The target is an N-acetyltransferase domain-containing protein.

Target sequence: MSAAPRITAMLAEHAEQVLSVYQAGLDTGNASFETTAPPWPQWDQAHLPEHRFVALDSGGEVLGWIAAMPVSSRCVYAGVLEHSVYVHPDRHGTGVGRALLDTYIAATEAAGVWTLQSGIFPENTASLALHQRVGFREVGRRERIGQHLGAWRDVVSIERRSTRTGL

Starting minibinder sequence: MKKYQLILRFPESGKYEAVIAAPKYGKTELTKEELKEGAESILKNNNLTVEELLNKPYELEDYSLSIEEVK

Computed backbone of the complex, before any changes:
Amino acid sequence: MSAAPRITAMLAEHAEQVLSVYQAGLDTGNASFETTAPPWPQWDQAHLPEHRFVALDSGGEVLGWIAAMPVSSRCVYAGVLEHSVYVHPDRHGTGVGRALLDTYIAATEAAGVWTLQSGIFPENTASLALHQRVGFREVGRRERIGQHLGAWRDVVSIERRSTRTGL
Amino acid sequence: MKKYQLILRFPESGKYEAVIAAPKYGKTELTKEELKEGAESILKNNNLTVEELLNKPYELEDYSLSIEEVK
């Protein structure tokens, strides 16, 4: 049957497929305030070079990705990251998102990161449930914080505190 | 020259492996010298050396870290 996805560091060779998966997720309307994936140089510069991963099928096709950015440039928050995770809509419910998050959580913790954060539309119940299963908690809901496709959207703020680093 | 990979393993959470890159090098198959530099934050945070991870996995509750030769 289908093998577990292979998780590996995201490299420049994955760029086209990463942006294709990103666009497919944005097209659902419940993934992000963004509507169009940016060109790779813009995407690449906006995300940390560390802690970026892809999930690959047996043929080497990108099934999903995860990447991080700092929450703040202030050094007191150096160990706090925000992330985005995208799984191709055709591969939802197949364990890809869990594998990406498990990898991201372990790699960031191993590197000394103590808190992970994300903002998720409340309508994206699958993503909220996935994050809860790996230890994220809701810290609040930001009401009508931004406009997306002409409508105001709430954002659920979630975070995970490492039990091993930052103690 | 021999090449190595830094590997995370998840024996209980779906039993999969993840290869970690050294971002400076844009690749996942590294010399020992490249790993010392590229994985510095992981090594320092855990008080580990490349040689220790080559000899045996560093076991944690939910995952392990290792360095393995690429055959």
């Amino acid at each position: 049957m289908s093998a577990a996805p292979r998780i590996t560091a995201m490299l420049a060779e994955h760029a086209e497929q990463v942006l294709s998966v990103y666009q497919a997720g944005l097209d659902t309307g419940n993934a992000s305030f963004e509507t169009t994936a940016p060109p790779w140089p813009q995407w690449d510069q906006a995300h940390l070079p560390e802690h970026r991963f892809v999930a690959l099928d047996s043929g080497g096709e990108v099934l999903g990705w995860i990447a991080a950015m700092p929450v703040s440039s202030r050094c007191v928050y150096a160990g706090v990251l925000e992330h985005s995770v995208y799984v191709h809509p055709d591969r939802h419910g197949t364990g890809v998102g869990r594998a990406l998050l498990d990898t991201y959580i372990a790699a960031t913790e191993a590197a000394g990161v103590w808190t992970l954060q994300s903002g998720i539309f409340p309508e994206n119940t699958a993503s909220l449930a996935l994050h809860q299963r790996v230890g994220f908690r809701e810290v609040g809901r930001r009401e009508r914080i931004g406009q997306h496709l002409g409508a105001w959207r709430d954002v659920v703020s979630i975070e995970r505190r490492s039990t091993r680093t930052g103690l | 020259m021999k090449k190595y990979q830094l590997i995370l393993r998840f024996p209980e959470s779906g039993k999969y492996e993840a290869v970690i890159a050294a971002p400076k090098y844009g690749k996942t198959e590294l010399t020992k010298e490249e790993l010392k530099e590229g994985a510095e934050s992981i090594l320092k945070n855990n008080n580990l050396t490349v040689e220790e991870l080559l000899n045996k996995p560093y076991e944690l509750e939910d995952y392990s870290l290792s360095i393995e030769e690429v055959k």

All structures and effects on binding described here are computed predictions, not measurements.

## Variant 1: N45L

With N45L, predicted binding to the target gets worse. In the binder's helix, N45 hydrogen-bonds to the backbone of target E109 and A110 and rests against A111 and G112. Leucine cannot form these side-chain bonds and only grazes the area, suggesting that this target helix end suits a polar partner.

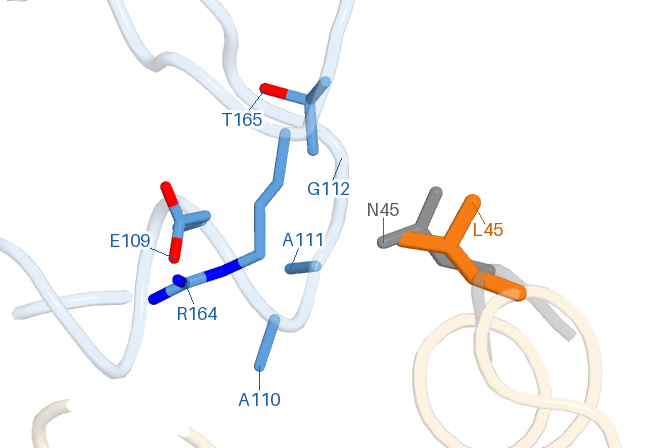
N45L beside target E109–G112, with the old side chain gray, the new one orange and target residues blue. These views use one predicted model apiece and draw its polar contacts as dashes; the text counts only contacts that most of the models share.

## Variant 2: N45D and L60H

Per the model, N45D with L60H probably lowers affinity relative to the starting design. Aspartate lacks asparagine's hydrogen-bond donor, and the bonds to the target backbone again disappear. Binder H60 and Y58 gain contacts with target R164, but these apparently do not compensate. Neither substitution's effect is isolated.

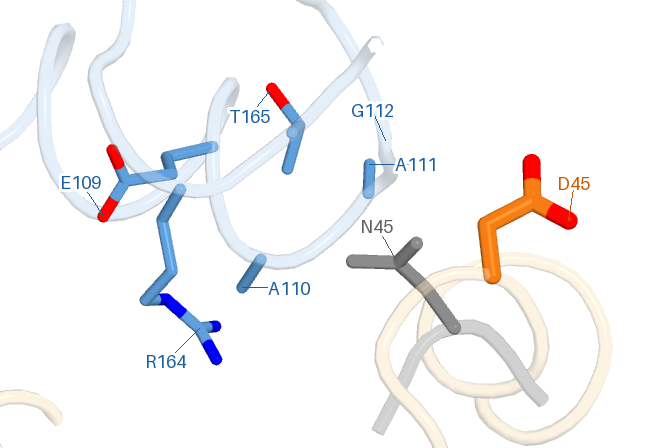
N45D beside target E109–G112, R164 and T165.

## Variant 3: L8I and E17K

Carrying L8I and E17K, the modelled complex appears more stable than the starting one, and this variant becomes the current lead. Binder I8, in the first strand, covers target A106 and A107 as leucine did, while K17 is as marginal to target I7 as glutamate was. Binder I20 gains contact with target F53. A subtly better hydrophobic fit is possible, but the gain cannot be assigned to either substitution.

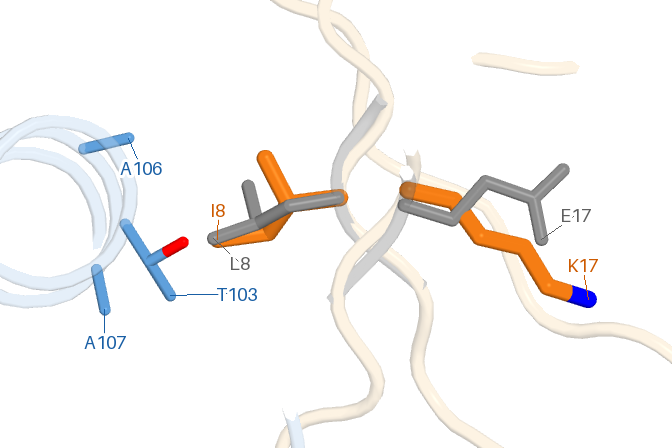
L8I and E17K, shown with target T103, A106 and A107.

## Variant 4: I20Y and S41Y

When it comes to I20Y with S41Y, predicted binding falls below that of the current lead. Binder Y20 keeps the contact with target F53 and reaches A107, and Y41 settles against target A111, which serine only brushed. However, binder I8 loses target A106. The added bulk may disturb the existing fit.

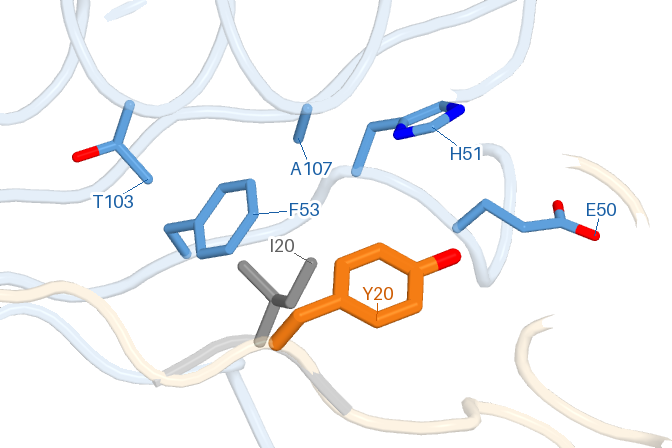
I20Y near target F53, T103 and A107.

## Variant 5: A21E

The model indicates that A21E probably lowers affinity sharply. Binder A21 lies in a loop, in slight contact with target A9. The variant yields no reliable bound arrangement, so its contacts cannot be read. Limited room or repulsion from nearby target E50 could be responsible.

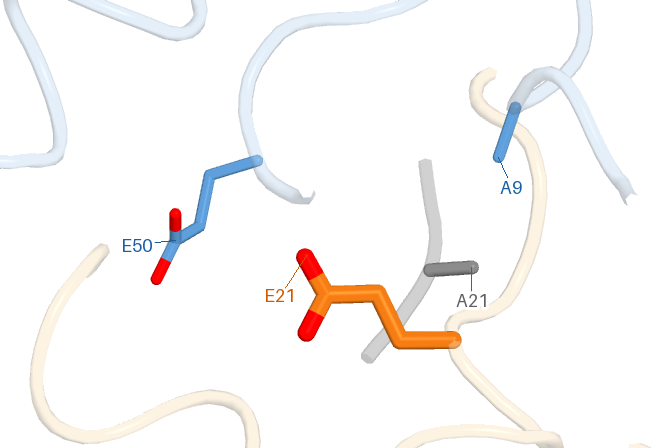
A21E near target A9 and E50, with the variant overlaid on the earlier pose.

## Variant 6: L60Y

With L60Y, the predicted complex appears less stable than the current lead. Leucine in this binder loop now lies against target R164, and tyrosine does the same. The contacts do not explain the decline.

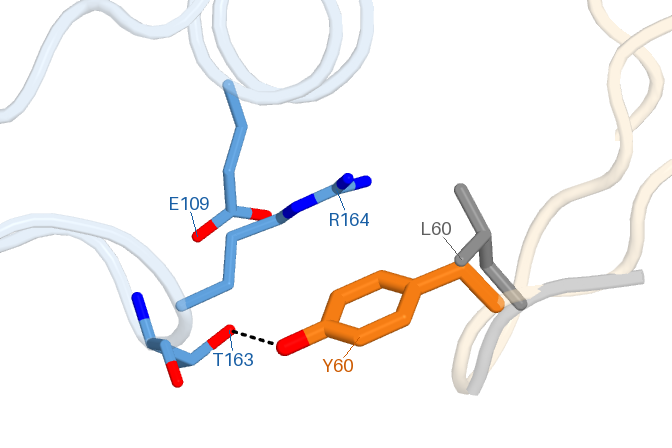
L60Y near target E109, T163 and R164.

## Variant 7: F10V and Y16Q

For F10V with Y16Q, computed binding gets worse. Binder F10 spans D102, T103 and A106 on the target helix, whereas valine reaches only D102. Binder Y16 contacts target A4, A99 and D102 and hydrogen-bonds to D102, but glutamine holds no lasting contact.

Binder A18 also loses target I7 and T103, and V19 loses its backbone bond to I7, although Y63 gains contacts with target A110. The two aromatic rings may together hold the binder's strands in place.

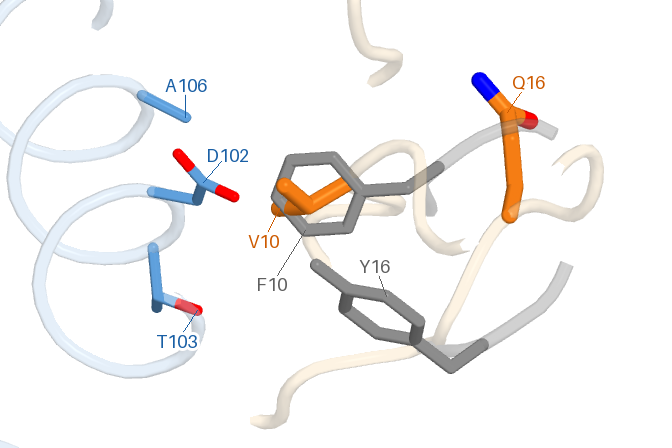
F10V and Y16Q with target D102, T103 and A106, the old binder overlaid on the new pose.

## Variant 8: K17M

According to the model, K17M probably leaves affinity about the same, and the current lead keeps lysine. Both side chains only skim target I7, so a positive charge at this binder strand position appears unnecessary.

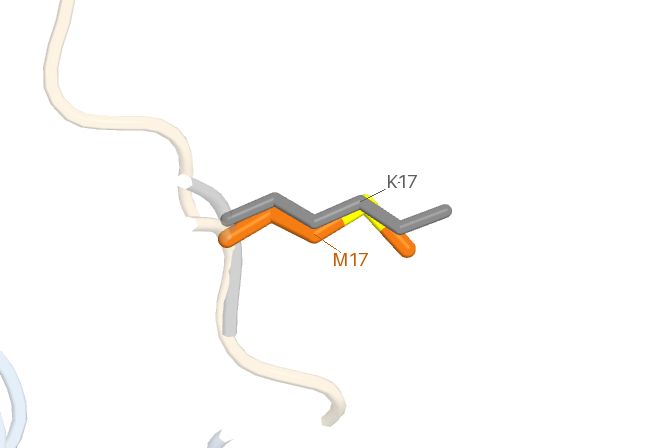
K17M, with no target residue close enough to be drawn.

## Variant 9: A21H and Y58P

Carrying A21H and Y58P, the modelled complex appears far less stable than the current lead, and the binder cannot be placed with confidence. Binder A21 had only slight contact with target A9, and Y58 had no consistent partner. As with A21E, a larger residue at position 21 may not fit, although proline could also distort its own loop.

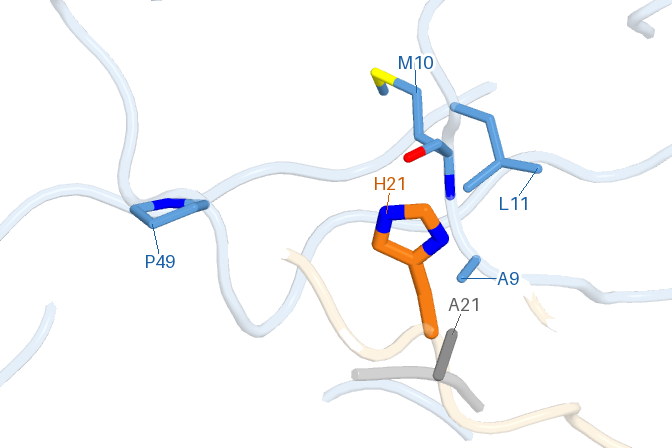
A21H near target A9, M10, L11 and P49, with the variant overlaid on the earlier pose.

## Variant 10: I8S and I20V

As for I8S with I20V, predicted binding gets much worse. Binder V20 still meets target F53, but the small, polar S8 loses target A107 and scarcely reaches A106. Loss of hydrophobic cover over these alanines is the likelier cause, though the substitutions are not tested separately.

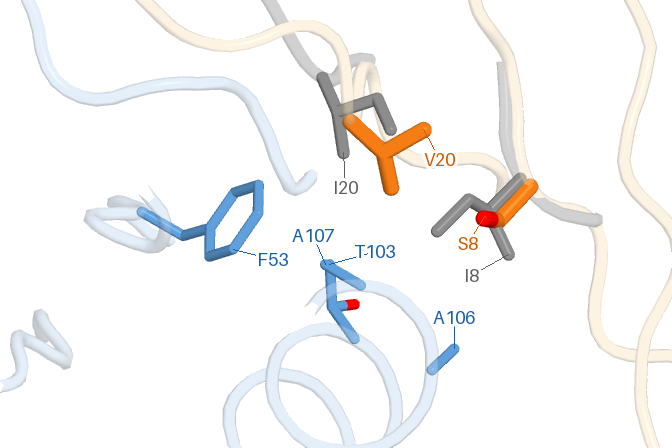
I8S and I20V with target F53, T103, A106 and A107.

## Variant 11: Y16E and I42F

Per the model, Y16E with I42F probably reduces affinity by a large margin. Binder E16 retains none of tyrosine's contacts, and its negative charge is a poor match for target D102. In the binder helix, F42 meets target E109 and A110, whereas isoleucine covered A110 and A111. Either change could contribute.

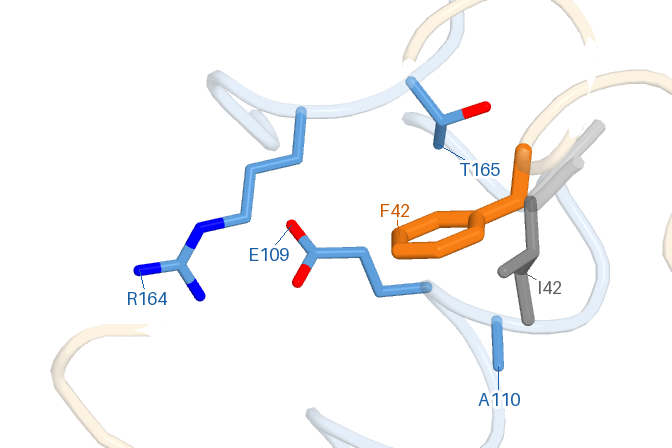
I42F near target E109, A110, R164 and T165, with the old binder overlaid on the new pose.

## Variant 12: F10Y

With F10Y, the predicted complex appears less stable than the current lead. Binder Y10 hydrogen-bonds to the backbone of target D102 and T103 and still lies against D102, but loses the nonpolar contacts with T103 and A106. Broad hydrophobic coverage seems more valuable here than added polar bonds, consistent with the variant containing F10V.

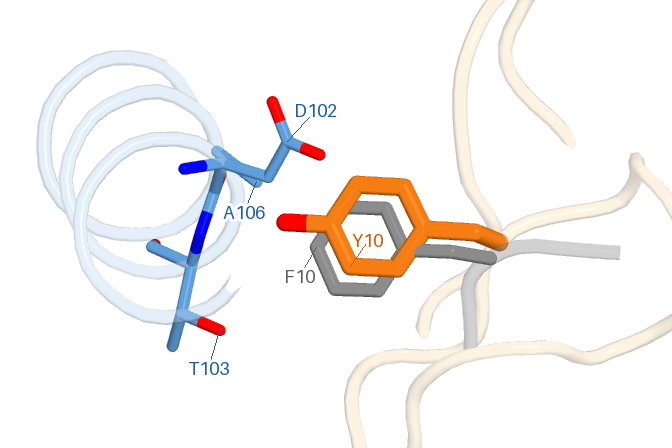
F10Y against target D102, T103 and A106.

## Variant 13: P23R and Y63I

When it comes to P23R with Y63I, computed binding gets far worse, and no dependable pose emerges. In the current lead, binder P23 rests against target P49 and E50, while Y63 covers target A106 and hydrogen-bonds to E109. Isoleucine cannot supply that bond, and arginine removes proline's constraint on the loop, but their separate effects are unknown.

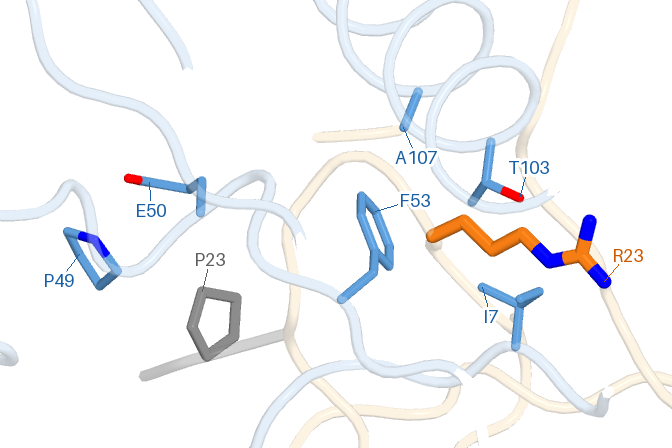
P23R near target P49, E50 and F53, with the variant overlaid on the earlier pose.

## Variant 14: F10K and K17I

The model suggests that F10K with K17I lowers affinity. Binder K10 forms a salt bridge with target D102, but approaches the like-charged R98 and gives up T103 and A106. Binder I17 remains peripheral.

Binder Y63 gains contact with target A110, while Y16 loses its bond to D102, and V19 loses its backbone bond to I7 and its contact with T8. Since K17M is about neutral, replacing phenylalanine is the more plausible cause.

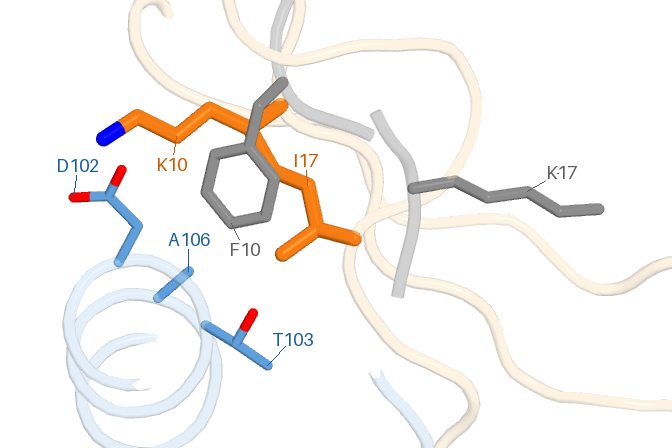
F10K and K17I, shown with target D102, T103 and A106.

## Variant 15: Y25G

Carrying Y25G, the modelled complex appears more stable, and this variant becomes the current lead, retaining L8I and E17K. Binder Y25 had no persistent target contact, whereas G25 forms a backbone-to-backbone hydrogen bond with target A12. Binder S41 gains contact with target A111, and P23 leaves target P49 and E50. Glycine's flexibility probably lets the loop bring its main chain up to the target.

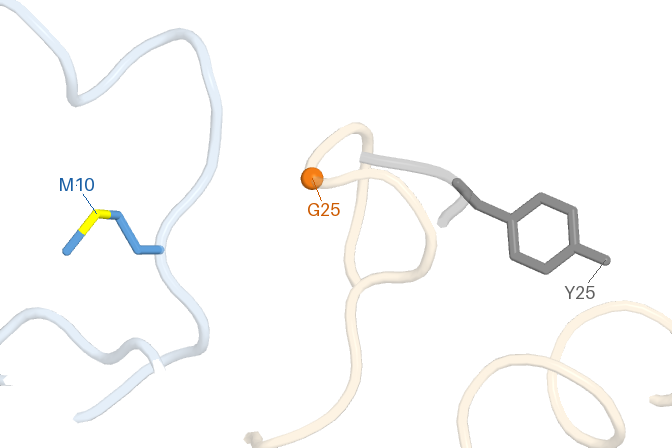
Y25G near target M10, with the old binder overlaid on the new pose.

## Variant 16: A22F

For A22F, predicted binding is much worse than for the current lead. Binder A22 lightly touches target A9 and L11, but phenylalanine finds no steady partner. Backbone bonds from binder V19 to target I7 and from G25 to A12 are lost, as is V19's contact with T8. Binder N45 gains a bond to the backbone of target E109. The ring probably pushes the loop and adjoining strand out of position.

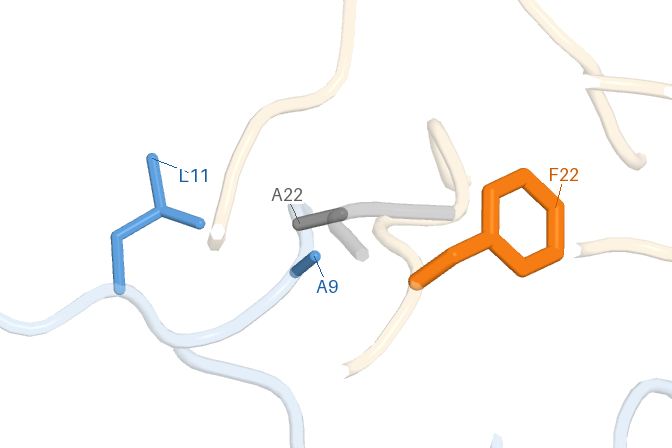
A22F beside target A9 and L11.

## Variant 17: A18L

Per the model, A18L probably lowers affinity greatly. Binder A18 fits against target I7 and T103, yet the larger leucine only grazes I7. Binder V19 gains target F53 and T103 but loses its backbone bond to I7, while Y16 loses target A99 and its bond to D102. The space seems too tight for leucine, so the strand shifts.

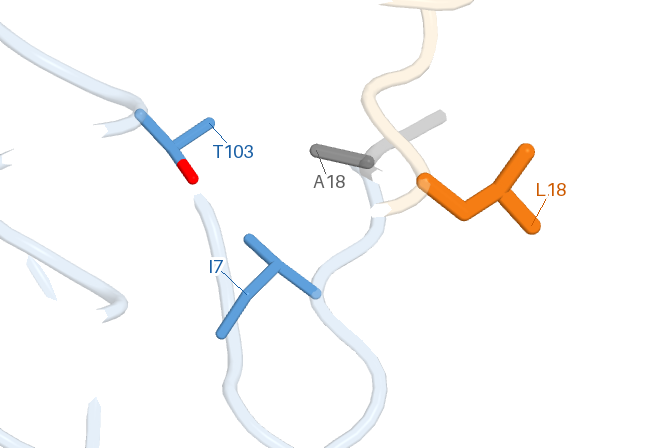
A18L beside target I7 and T103.

## Final design

The best design is variant 15, which carries L8I, E17K and Y25G. It has a confidently modelled interface and is predicted to bind far better than the starting design.

Final sequence: MKKYQLIIRFPESGKYKAVIAAPKGGKTELTKEELKEGAESILKNNNLTVEELLNKPYELEDYSLSIEEVK

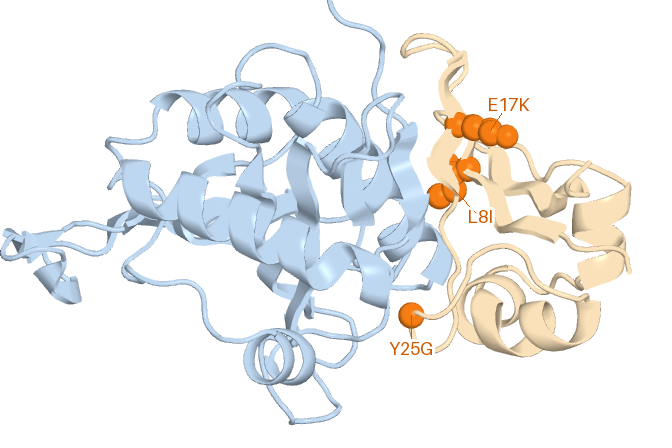
The final complex, with the target pale blue, the binder pale orange and side chains that differ from the start as orange spheres.

## What the predictions favor

The predictions favor a binder that pairs its backbone with the target while covering the neighboring target helix. Binder V19 bonds to the backbone of target I7 and A9, and G25 adds a bond to A12. Small residues seem to preserve this arrangement, with alanine preferred at binder positions 18, 21 and 22 and glycine at 25.

Along the target helix, the favored design has an aliphatic residue at binder position 8 over A106 and A107, phenylalanine at 10 across D102, T103 and A106, and tyrosine at 16 bonding to D102. At the helix end, binder I42 covers target A110 and A111, N45 and N46 donate hydrogen bonds to the backbone of A110, and Y63 bonds to E109. Binder I20 and L60 add contacts with target F53 and R164, respectively. Support for I20, I42, Y16 and Y63 comes from paired substitutions, and N46 is untested. Position 17 accepts either lysine or methionine.

The predictions disfavor enlarging the binder's alanines at 18, 21 and 22, removing the hydrogen-bond donor at 45, and trading hydrophobic coverage at 8 or 10 for polar or charged groups. A new contact tends not to help when established contacts are lost with it.